Biochemist: The target is alpha-ribazole phosphatase: MTTIYLVRHGETFDNVRHIMQGQTHGQLNENGIKQAQELGKKLVDIHFDAYISSDLQRSFDTCKWIVGERKASQIVCTQLLRERDWGSFTGRYIPELANLNNPSEWPDDIETLDELKQRANHFLDWIKSEYPDKVILAVGHGIINKAIQSVFYDKPMNEIAVMKNADIRILQLI

The starting minibinder is: SQAAVDKAFKEYQKAFREYRKHEEENEDNPDDPDVKKRKKKLKKKLKRAWKKFMKAMKAAGLGEHFLFDVKF

Predicted structure:
């Protein structure tokens, strides 16, 4: 049985600025670093066989602060844990996005929910294959983590509880 | 409903524009007590408008598309 400690990255400057981060690297703010360090303290007695993060800086830095800087070189990065690709919405102020309230009219360069769930399935299959019977720390993002839980529990994404910055969910695969 | 979602989004957009305008107009005088007091009121209004928009999206079955973690 593979166990995943699924984490959402800590707070960023763009969270505060209401900027659509998408697949930008992002930067943890002071509170985000504190959130990650506090989570690391809560997890100190748990042995992780591997540390996995999205390759986006805000996620990698969160993982680094959880496990400690001396272990940063052990963090495995994957694009499978990247946030939803927001296409041409990326980097813009959320309140200035035209038609944000009407998903049927969104640009066609935004990763669809089906594509996102396929990526979530790919991540879960990869973890089962690479880390059988292991305990894994995995740091991702709000929407991709929601998709992973949606696929894992076989529930619609709107039935998955929201993850706050630096929240953790424990998934036990088979 | 989509009509409720549209109304809530417009309220959020208005609250954000009002907050941003205040911050731009008072960029050179941020420590004035009246400026700070109005900033606090505008942030609270913005937070409420955002929560209404997210709630309306969820009620309309559109919550699967969204989780923006904005901070105020």
């Amino acid at each position: 049985m593979t166990t995943i400690y699924l984490v959402r990255h800590g707070e960023t400057f763009d969270n505060v600025r209401h900027i659509m981060q998408g697949q930008t690297h992002g930067q943890l703010n002071e509170n985000g670093i504190k959130q990650a360090q506090e989570l690391g303290k809560k997890l100190v007695d748990i042995h992780f066989d591997a540390y996995i993060s999205s390759d986006l800086q805000r996620s990698f830095d969160t993982c680094k602060w959880i496990v400690g800087e001396r272990k940063a070189s052990q963090i495995v990065c994957t694009q499978l844990l990247r946030e939803r690709d927001w296409g041409s919405f990326t980097g813009r102020y959320i309140p200035e996005l035209a038609n944000l309230n009407n998903p049927s009219e969104w640009p066609d360069d935004i990763e669809t929910l089906d594509e996102l769930k396929q990526r979530a399935n790919h991540f879960l299959d990869w973890i089962k294959s690479e880390y059988p019977d292991k305990v894994i720390l995995a740091v991702g993002h709000g929407i991709i983590n929601k998709a992973i839980q949606s696929v894992f529990y076989d529930k619609p994404m709107n039935e998955i509880a929201v993850m706050k910055n630096a929240d953790i969910r424990i998934l036990q695969l088979i | 409903s989509q009509a409720a979602v549209d109304k809530a989004f417009k309220e959020y957009q208005k609250a954000f524009r009002e907050y941003r305008k205040h911050e731009e107009e008072n960029e050179d005088n941020p420590d004035d007590p009246d400026v700070k007091k109005r900033k606090k009121k505008l942030k609270k209004k913005l937070k409420r408008a955002w929560k209404k928009f997210m709630k309306a999206m969820k009620a309309a079955g559109l919550g699967e598309h969204f989780l923006f973690d904005v901070k105020f």

Structural biologist: All structures and binding effects here are computed rather than measured, and may be mistaken.

Biochemist: What comes of aspartate in place of the binder's Glu64 and asparagine in place of Phe66? These loop residues touch the target's Lys117, Met157 and Asn158, and its Leu100, respectively.

Structural biologist: Predicted affinity barely moves, so the starting design remains the current lead. Asp64 trades the Lys117 salt bridge for hydrogen bonds to the backbone of Met157 and Asn158, while Asn66 meets Lys146. Gains and losses may cancel.

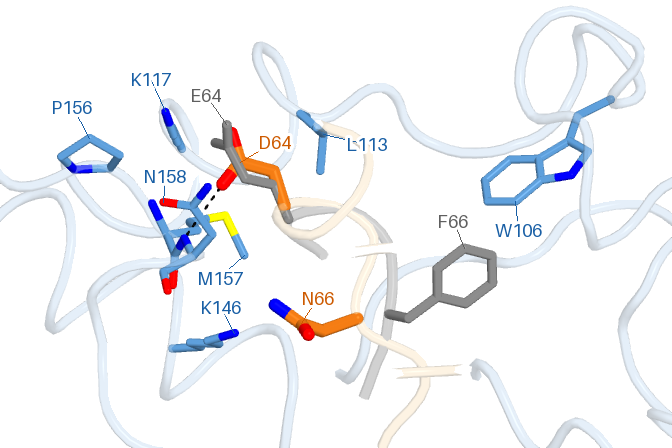
Replacements at 64 and 66 near Lys146, Met157 and Asn158, with old side chains gray, new ones orange and target residues blue. The close-ups each come from a single predicted structure, whose polar contacts are dashed; some don't hold up in repeat predictions, and the text doesn't count them.

Biochemist: And lysine in place of Arg20, with phenylalanine in place of Leu67? From the first helix, Arg20 pairs with target Glu96; from the loop, Leu67 lies against Ile143 and Lys146.

Structural biologist: Computed binding is about level, and neither is kept. Lys20 only grazes Tyr93, while the larger Phe67 adds Gly142, perhaps offsetting the lost salt bridge.

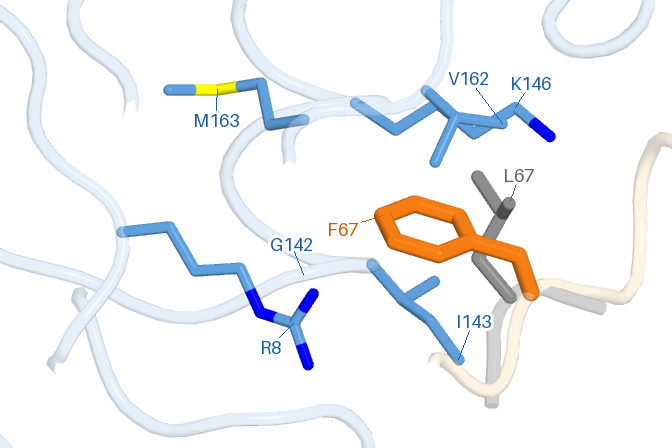
Phenylalanine in place of Leu67, beside target Gly142, Ile143 and Lys146.

Biochemist: What about asparagine in place of Lys58, leucine in place of Glu64 and glutamate in place of Leu67? Lys58, in the second helix, just brushes target Asn158.

Structural biologist: The modelled interaction is essentially unchanged, as is the lead. Asn58 makes no lasting contact, Leu64 adds packing on target Leu113, and Glu67 pairs with Lys146. One salt bridge may substitute for another.

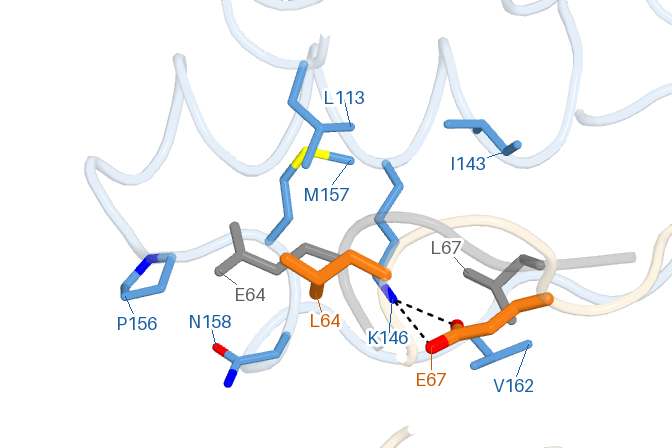
Replacements at 64 and 67, near target Leu113, Lys146 and Met157.

Biochemist: Suppose we put asparagine in place of Asp6, methionine in place of Phe9 and valine in place of Leu67. In the first helix, Asp6 hydrogen-bonds to target Asn101, and Phe9 covers Leu100 and Asn101.

Structural biologist: Predicted affinity decreases, so we discard them. No reliable pose emerges, leaving the cause open.

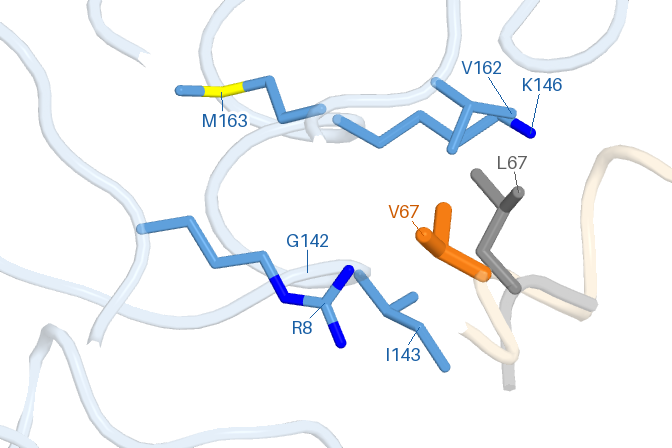
Valine in place of Leu67, near target Ile143 and Lys146.

Biochemist: How about aspartate in place of Gly63 and glutamate in place of Lys71? Gly63's backbone bonds to target Lys146. Lys71 touches Glu11, Asn15 and Val16, with backbone bonds to Asn15 and His18.

Structural biologist: This candidate is predicted to bind more tightly and becomes the current lead. Asp63 hydrogen-bonds to Asn158, which may help. Glu71 preserves the backbone bonds but sits near the like-charged Glu11, so charge pairing doesn't explain the gain.

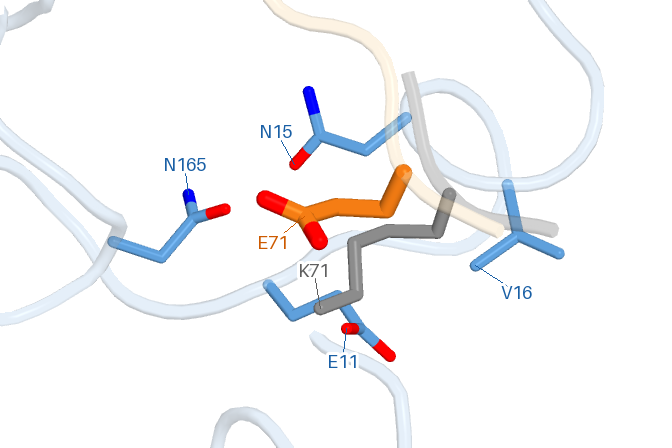
Glutamate in place of Lys71, beside target Glu11, Asn15 and Val16.

Biochemist: What of tyrosine in place of Phe16 and isoleucine in place of Phe72? Both rings rest on target His18, and Phe16, in the first helix, also meets Tyr93 and Pro95.

Structural biologist: Computed binding goes down; the lead stands. Tyr16 adds a hydrogen bond to Arg17's backbone, but Ile72 loses contact and binder Glu71 loses its Asn15 bond. The terminal ring may steady the tail.

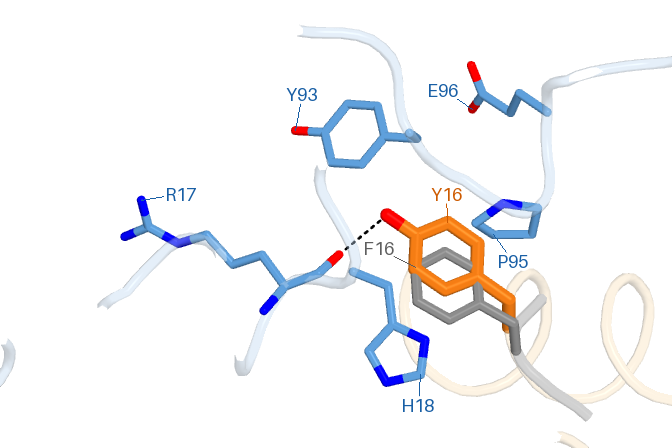
Tyrosine in place of Phe16, among target Arg17, His18, Tyr93 and Pro95.

Biochemist: Take leucine in place of Phe16, arginine in place of Glu64 and aspartate in place of Phe66. Glu64 now contacts target Leu113, Met157 and Asn158; Phe66 contacts Leu100 and Trp106.

Structural biologist: The modelled interaction gets much weaker, and all are dropped. Without a trustworthy pose, I can only suspect the loss of two packing rings.

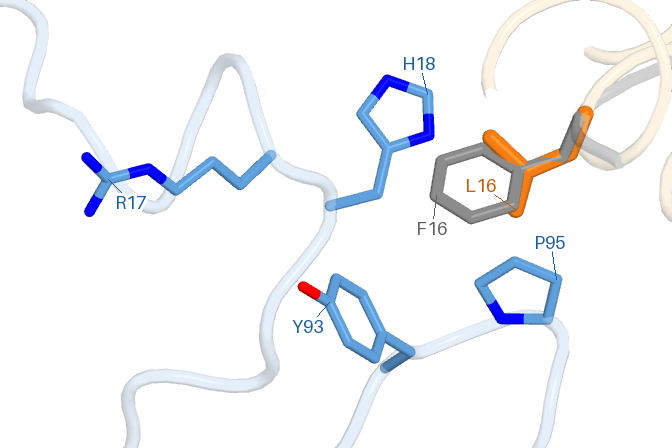
Leucine in place of Phe16, overlaid on the earlier pose near target His18 and Pro95.

Biochemist: And leucine in place of Phe16 with glutamine in place of Glu71, whose backbone holds target Asn15 and His18?

Structural biologist: Predicted affinity decreases sharply, so neither stays. The binder shifts: Leu16 moves to target Glu96, Gln71 disengages, and binder Tyr12 leaves His18. Leucine may be too small to span the ring's patch.

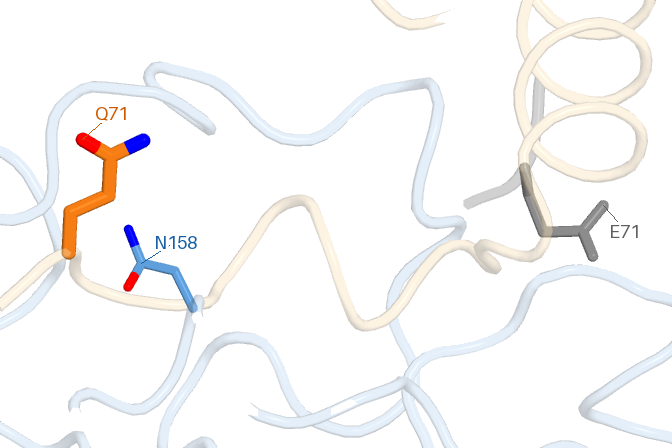
Glutamine in place of Glu71 near target Asn158, with the old binder overlaid on the new pose.

Biochemist: What happens with tyrosine in place of Leu62 and arginine in place of Val70? These loop residues touch target Pro103 and His18, respectively.

Structural biologist: That candidate is predicted to bind far more weakly and is set aside. Its placement is uncertain; either bulkier side chain might crowd its site.

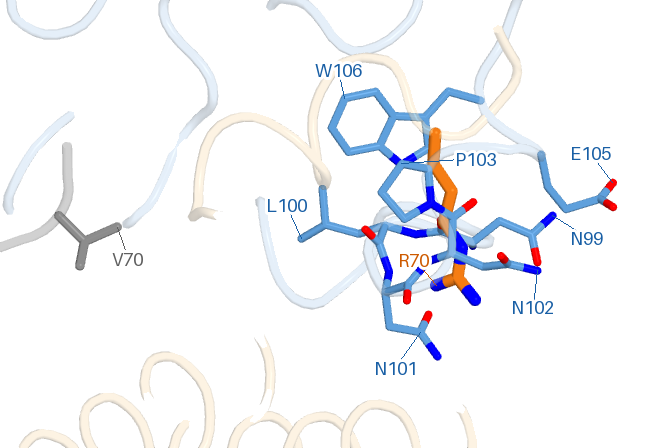
Arginine in place of Val70, overlaid on the earlier pose, with target Leu100, Pro103 and Trp106.

Biochemist: Consider valine in place of Tyr12 and asparagine in place of Asp69. Helical Tyr12 bonds to target His18 and touches Pro95; Asp69 pairs with Arg8 and bonds to Asn15.

Structural biologist: Computed binding goes down steeply, and we keep the lead. The binder docks differently, with Val12 retaining only Pro95 and Asn69 skimming Lys146 and Met157. Losing the hydroxyl and the charge plausibly removes two anchors.

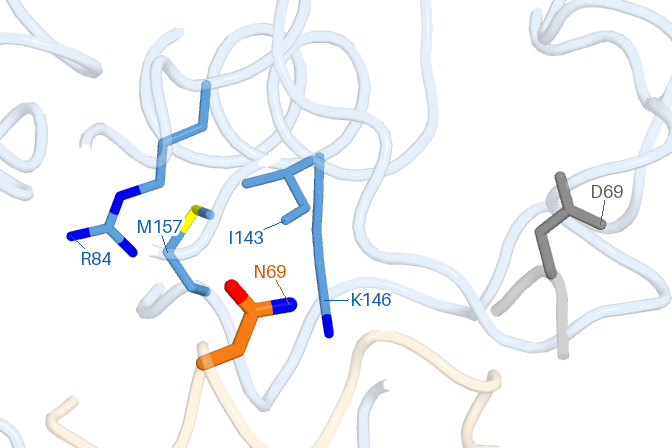
Asparagine in place of Asp69 near target Lys146 and Met157, with the old binder overlaid on the new pose.

Biochemist: How does glutamate in place of Phe9 fare with tyrosine in place of Phe72? Phe9 now spans target Pro95, Leu100 and Asn101, while Phe72 meets His18.

Structural biologist: Predicted affinity decreases greatly, and both are rejected. No dependable pose appears, though a charge probably suits that largely nonpolar patch poorly.

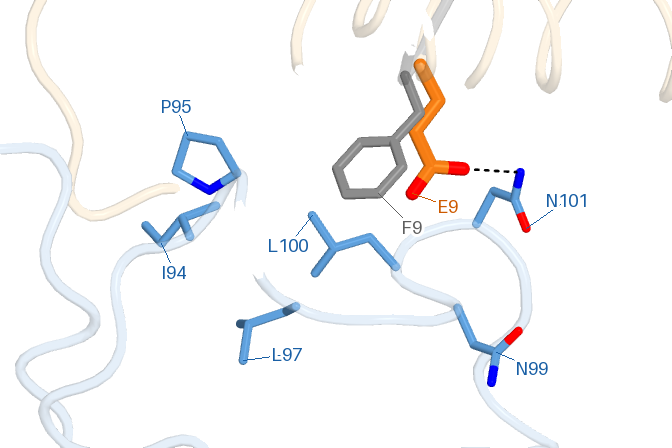
Glutamate in place of Phe9, near target Pro95, Leu100 and Asn101.

Biochemist: And glutamine in place of Asp63, the partner of target Asn158, with proline in place of Leu67, which lies on Ile143 and Lys146?

Structural biologist: The modelled interaction gets weaker, so the lead holds. Gln63's backbone bonds to Lys146, and Pro67 touches Gly142 and Ile143. Binder residues 69 and 71 each lose a bond to Asn15, suggesting that proline distorts the loop.

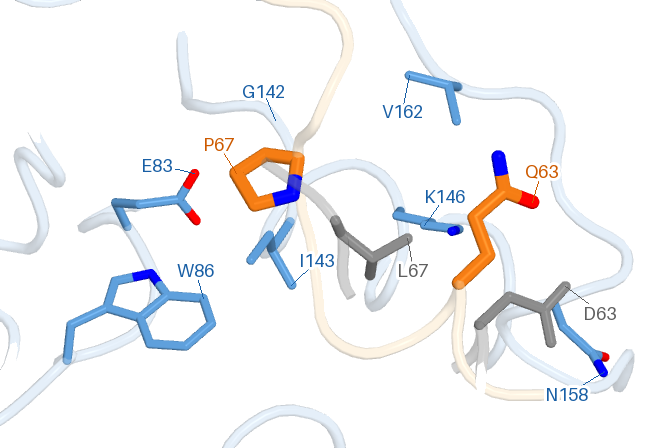
Replacements at 63 and 67, near target Ile143, Lys146 and Asn158.

Biochemist: What about lysine in place of Gln13 and leucine in place of Met57? From the two helices, Gln13 bonds to target Pro95's backbone and Met57 touches Pro103.

Structural biologist: Computed binding goes down a long way, and neither is retained. The pose is too uncertain to show why.

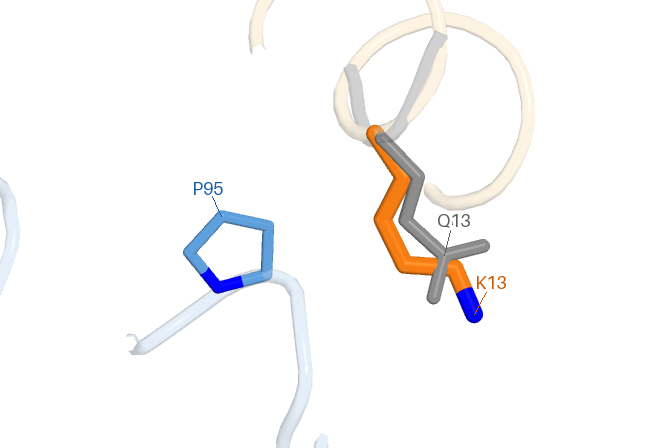
Lysine in place of Gln13, overlaid on the earlier pose beside target Pro95.

Biochemist: Now take asparagine in place of Asp6, histidine in place of Phe16 and glutamine in place of Leu67. The originals touch target Asn101, the His18 patch, and Ile143 with Lys146, respectively.

Structural biologist: It is predicted to bind more weakly, leaving the lead unchanged. Asn6 still holds Asn101. His16 bonds to Tyr93 but leaves His18, and Gln67 turns to Gly142, Val162 and Met163. The new hydrogen bonds may not repay the lost packing.

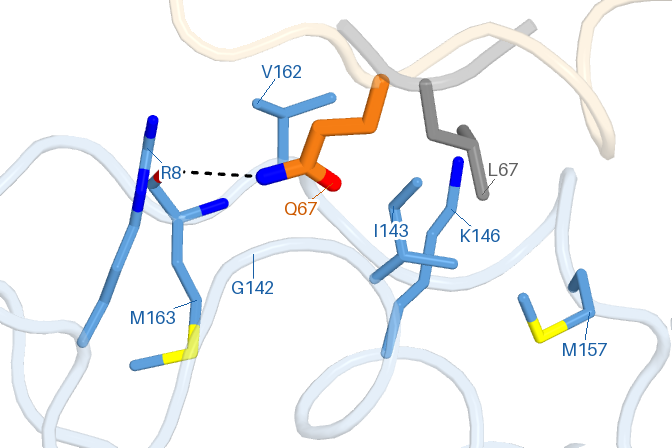
Glutamine in place of Leu67, near target Gly142, Val162 and Met163.

Biochemist: What of glutamate in place of His65, methionine in place of Phe66 and aspartate in place of Leu67? His65's backbone bonds to target Arg84, and it touches Pro103, Trp106 and Leu113. Phe66 meets Leu100 and Trp106; Leu67 meets Ile143 and Lys146.

Structural biologist: Predicted affinity increases, making this the current lead. Glu65 keeps those contacts and adds a salt bridge to Arg84, Asp67 pairs with Lys146, and Met66 lies against Asn101, Pro103 and Trp106. Matching two positive charges probably helps, though no replacement is isolated.

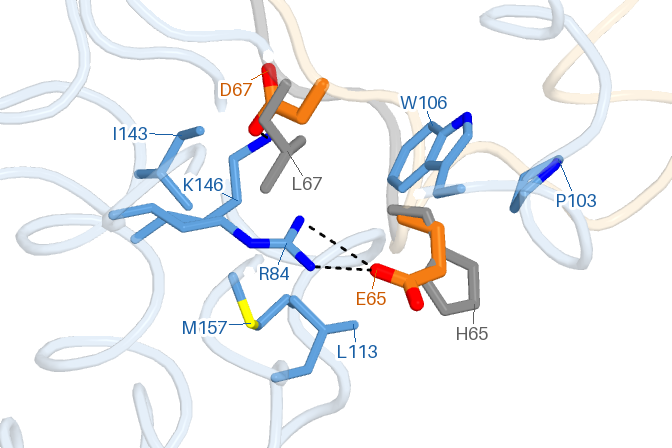
Replacements at 65 and 67, beside target Arg84, Trp106 and Lys146.

Biochemist: And aspartate in place of Glu64, which contacts target Met157 and Asn158, with isoleucine in place of Glu65, Arg84's partner?

Structural biologist: Computed binding goes down, so both glutamates stay. Asp64 keeps similar contacts, but Ile65 loses Arg84 and Trp106, the likelier cause.

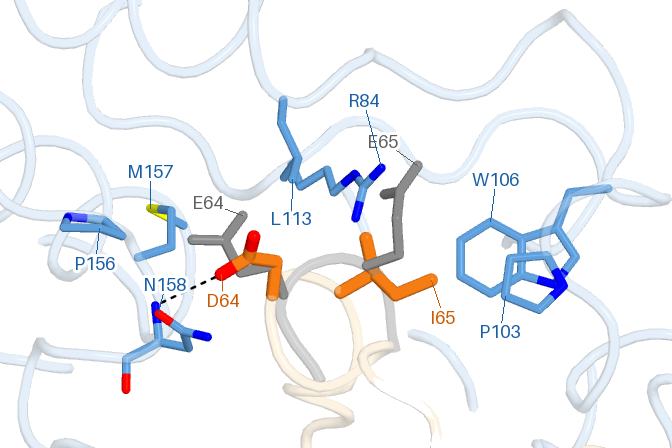
Replacements at 64 and 65, near target Arg84, Trp106 and Asn158.

Biochemist: How about threonine in place of Val70, which rests on target His18, and alanine in place of Glu71, backbone-bonded to Asn15 and His18?

Structural biologist: The modelled interaction gets far weaker, and we keep neither. Thr70 only skims the surface, and Ala71 touches Glu11 and Asn15 without those backbone bonds. The tail seems to loosen.

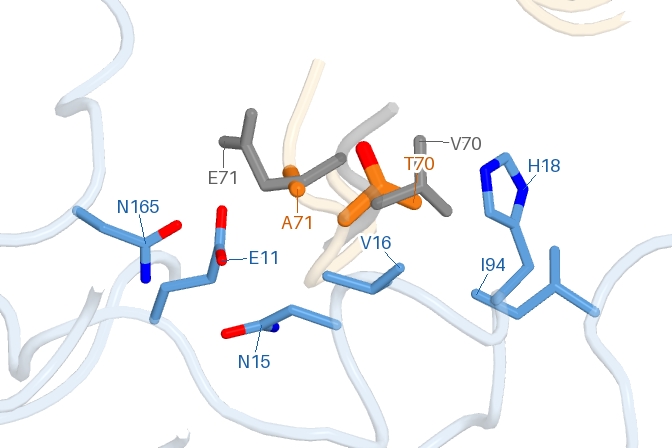
Replacements at 70 and 71, near target Glu11, Asn15 and His18.

Biochemist: What comes of asparagine in place of Asp6, bonded to target Asn101, and lysine in place of Met54, a second-helix residue without lasting target contact?

Structural biologist: Computed binding goes up, and this becomes the current lead. Asn6 retains its bond, Lys54 stays clear, and binder Phe68 gains target Ile94 while Asp63 slips off Asn158. These contacts don't clearly explain the gain.

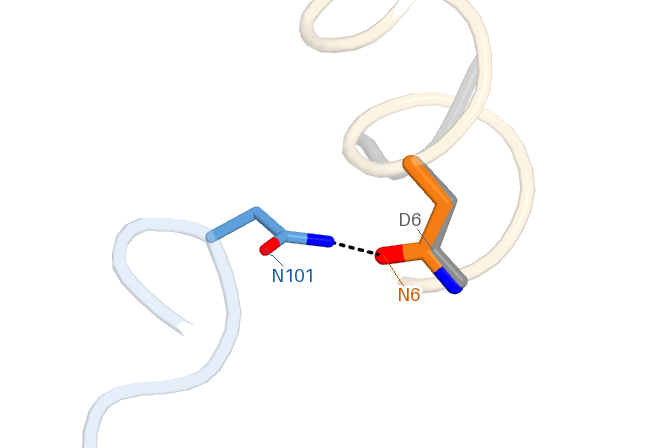
Asparagine in place of Asp6, beside target Asn101.

Biochemist: Which design is best overall?

Structural biologist: That one, predicted to bind much more tightly than the start, with a confidently modelled interface. It carries Asn6, Lys54, Asp63, Glu65, Met66, Asp67 and Glu71: SQAAVNKAFKEYQKAFREYRKHEEENEDNPDDPDVKKRKKKLKKKLKRAWKKFKKAMKAAGLDEEMDFDVEF

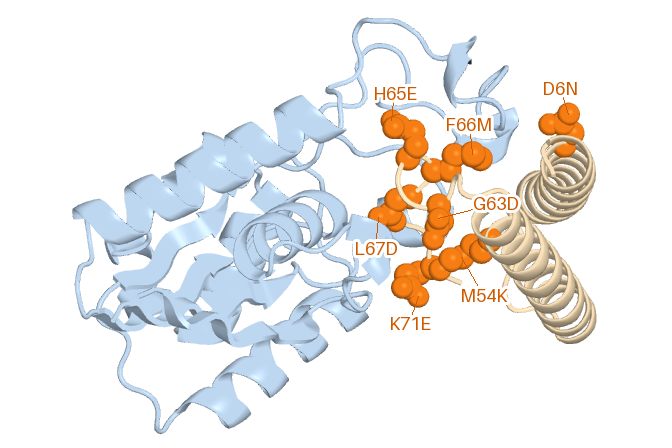
The final complex, target pale blue and binder pale orange, with side chains that differ from the start as orange spheres.

Biochemist: So what does this target want?

Structural biologist: The predictions favor a first helix with aromatic Phe9, Tyr12 and Phe16 across the target's His18, Pro95 and Leu100, plus hydrogen-bonding amides at 6 and 13. In the loop, they favor acids at 65, 67 and 69, facing target Arg84, Lys146 and Arg8. Nonpolar Met66 and Phe68 pack around target Trp106, while Val70 and Phe72 rest on His18 and position 71's backbone holds Asn15.

They disfavor removing those rings, uncharged side chains replacing the acids at 65 or 69, proline at 67, and changes that loosen the tail. Since the replacements all come in groups, each single-position preference remains an inference.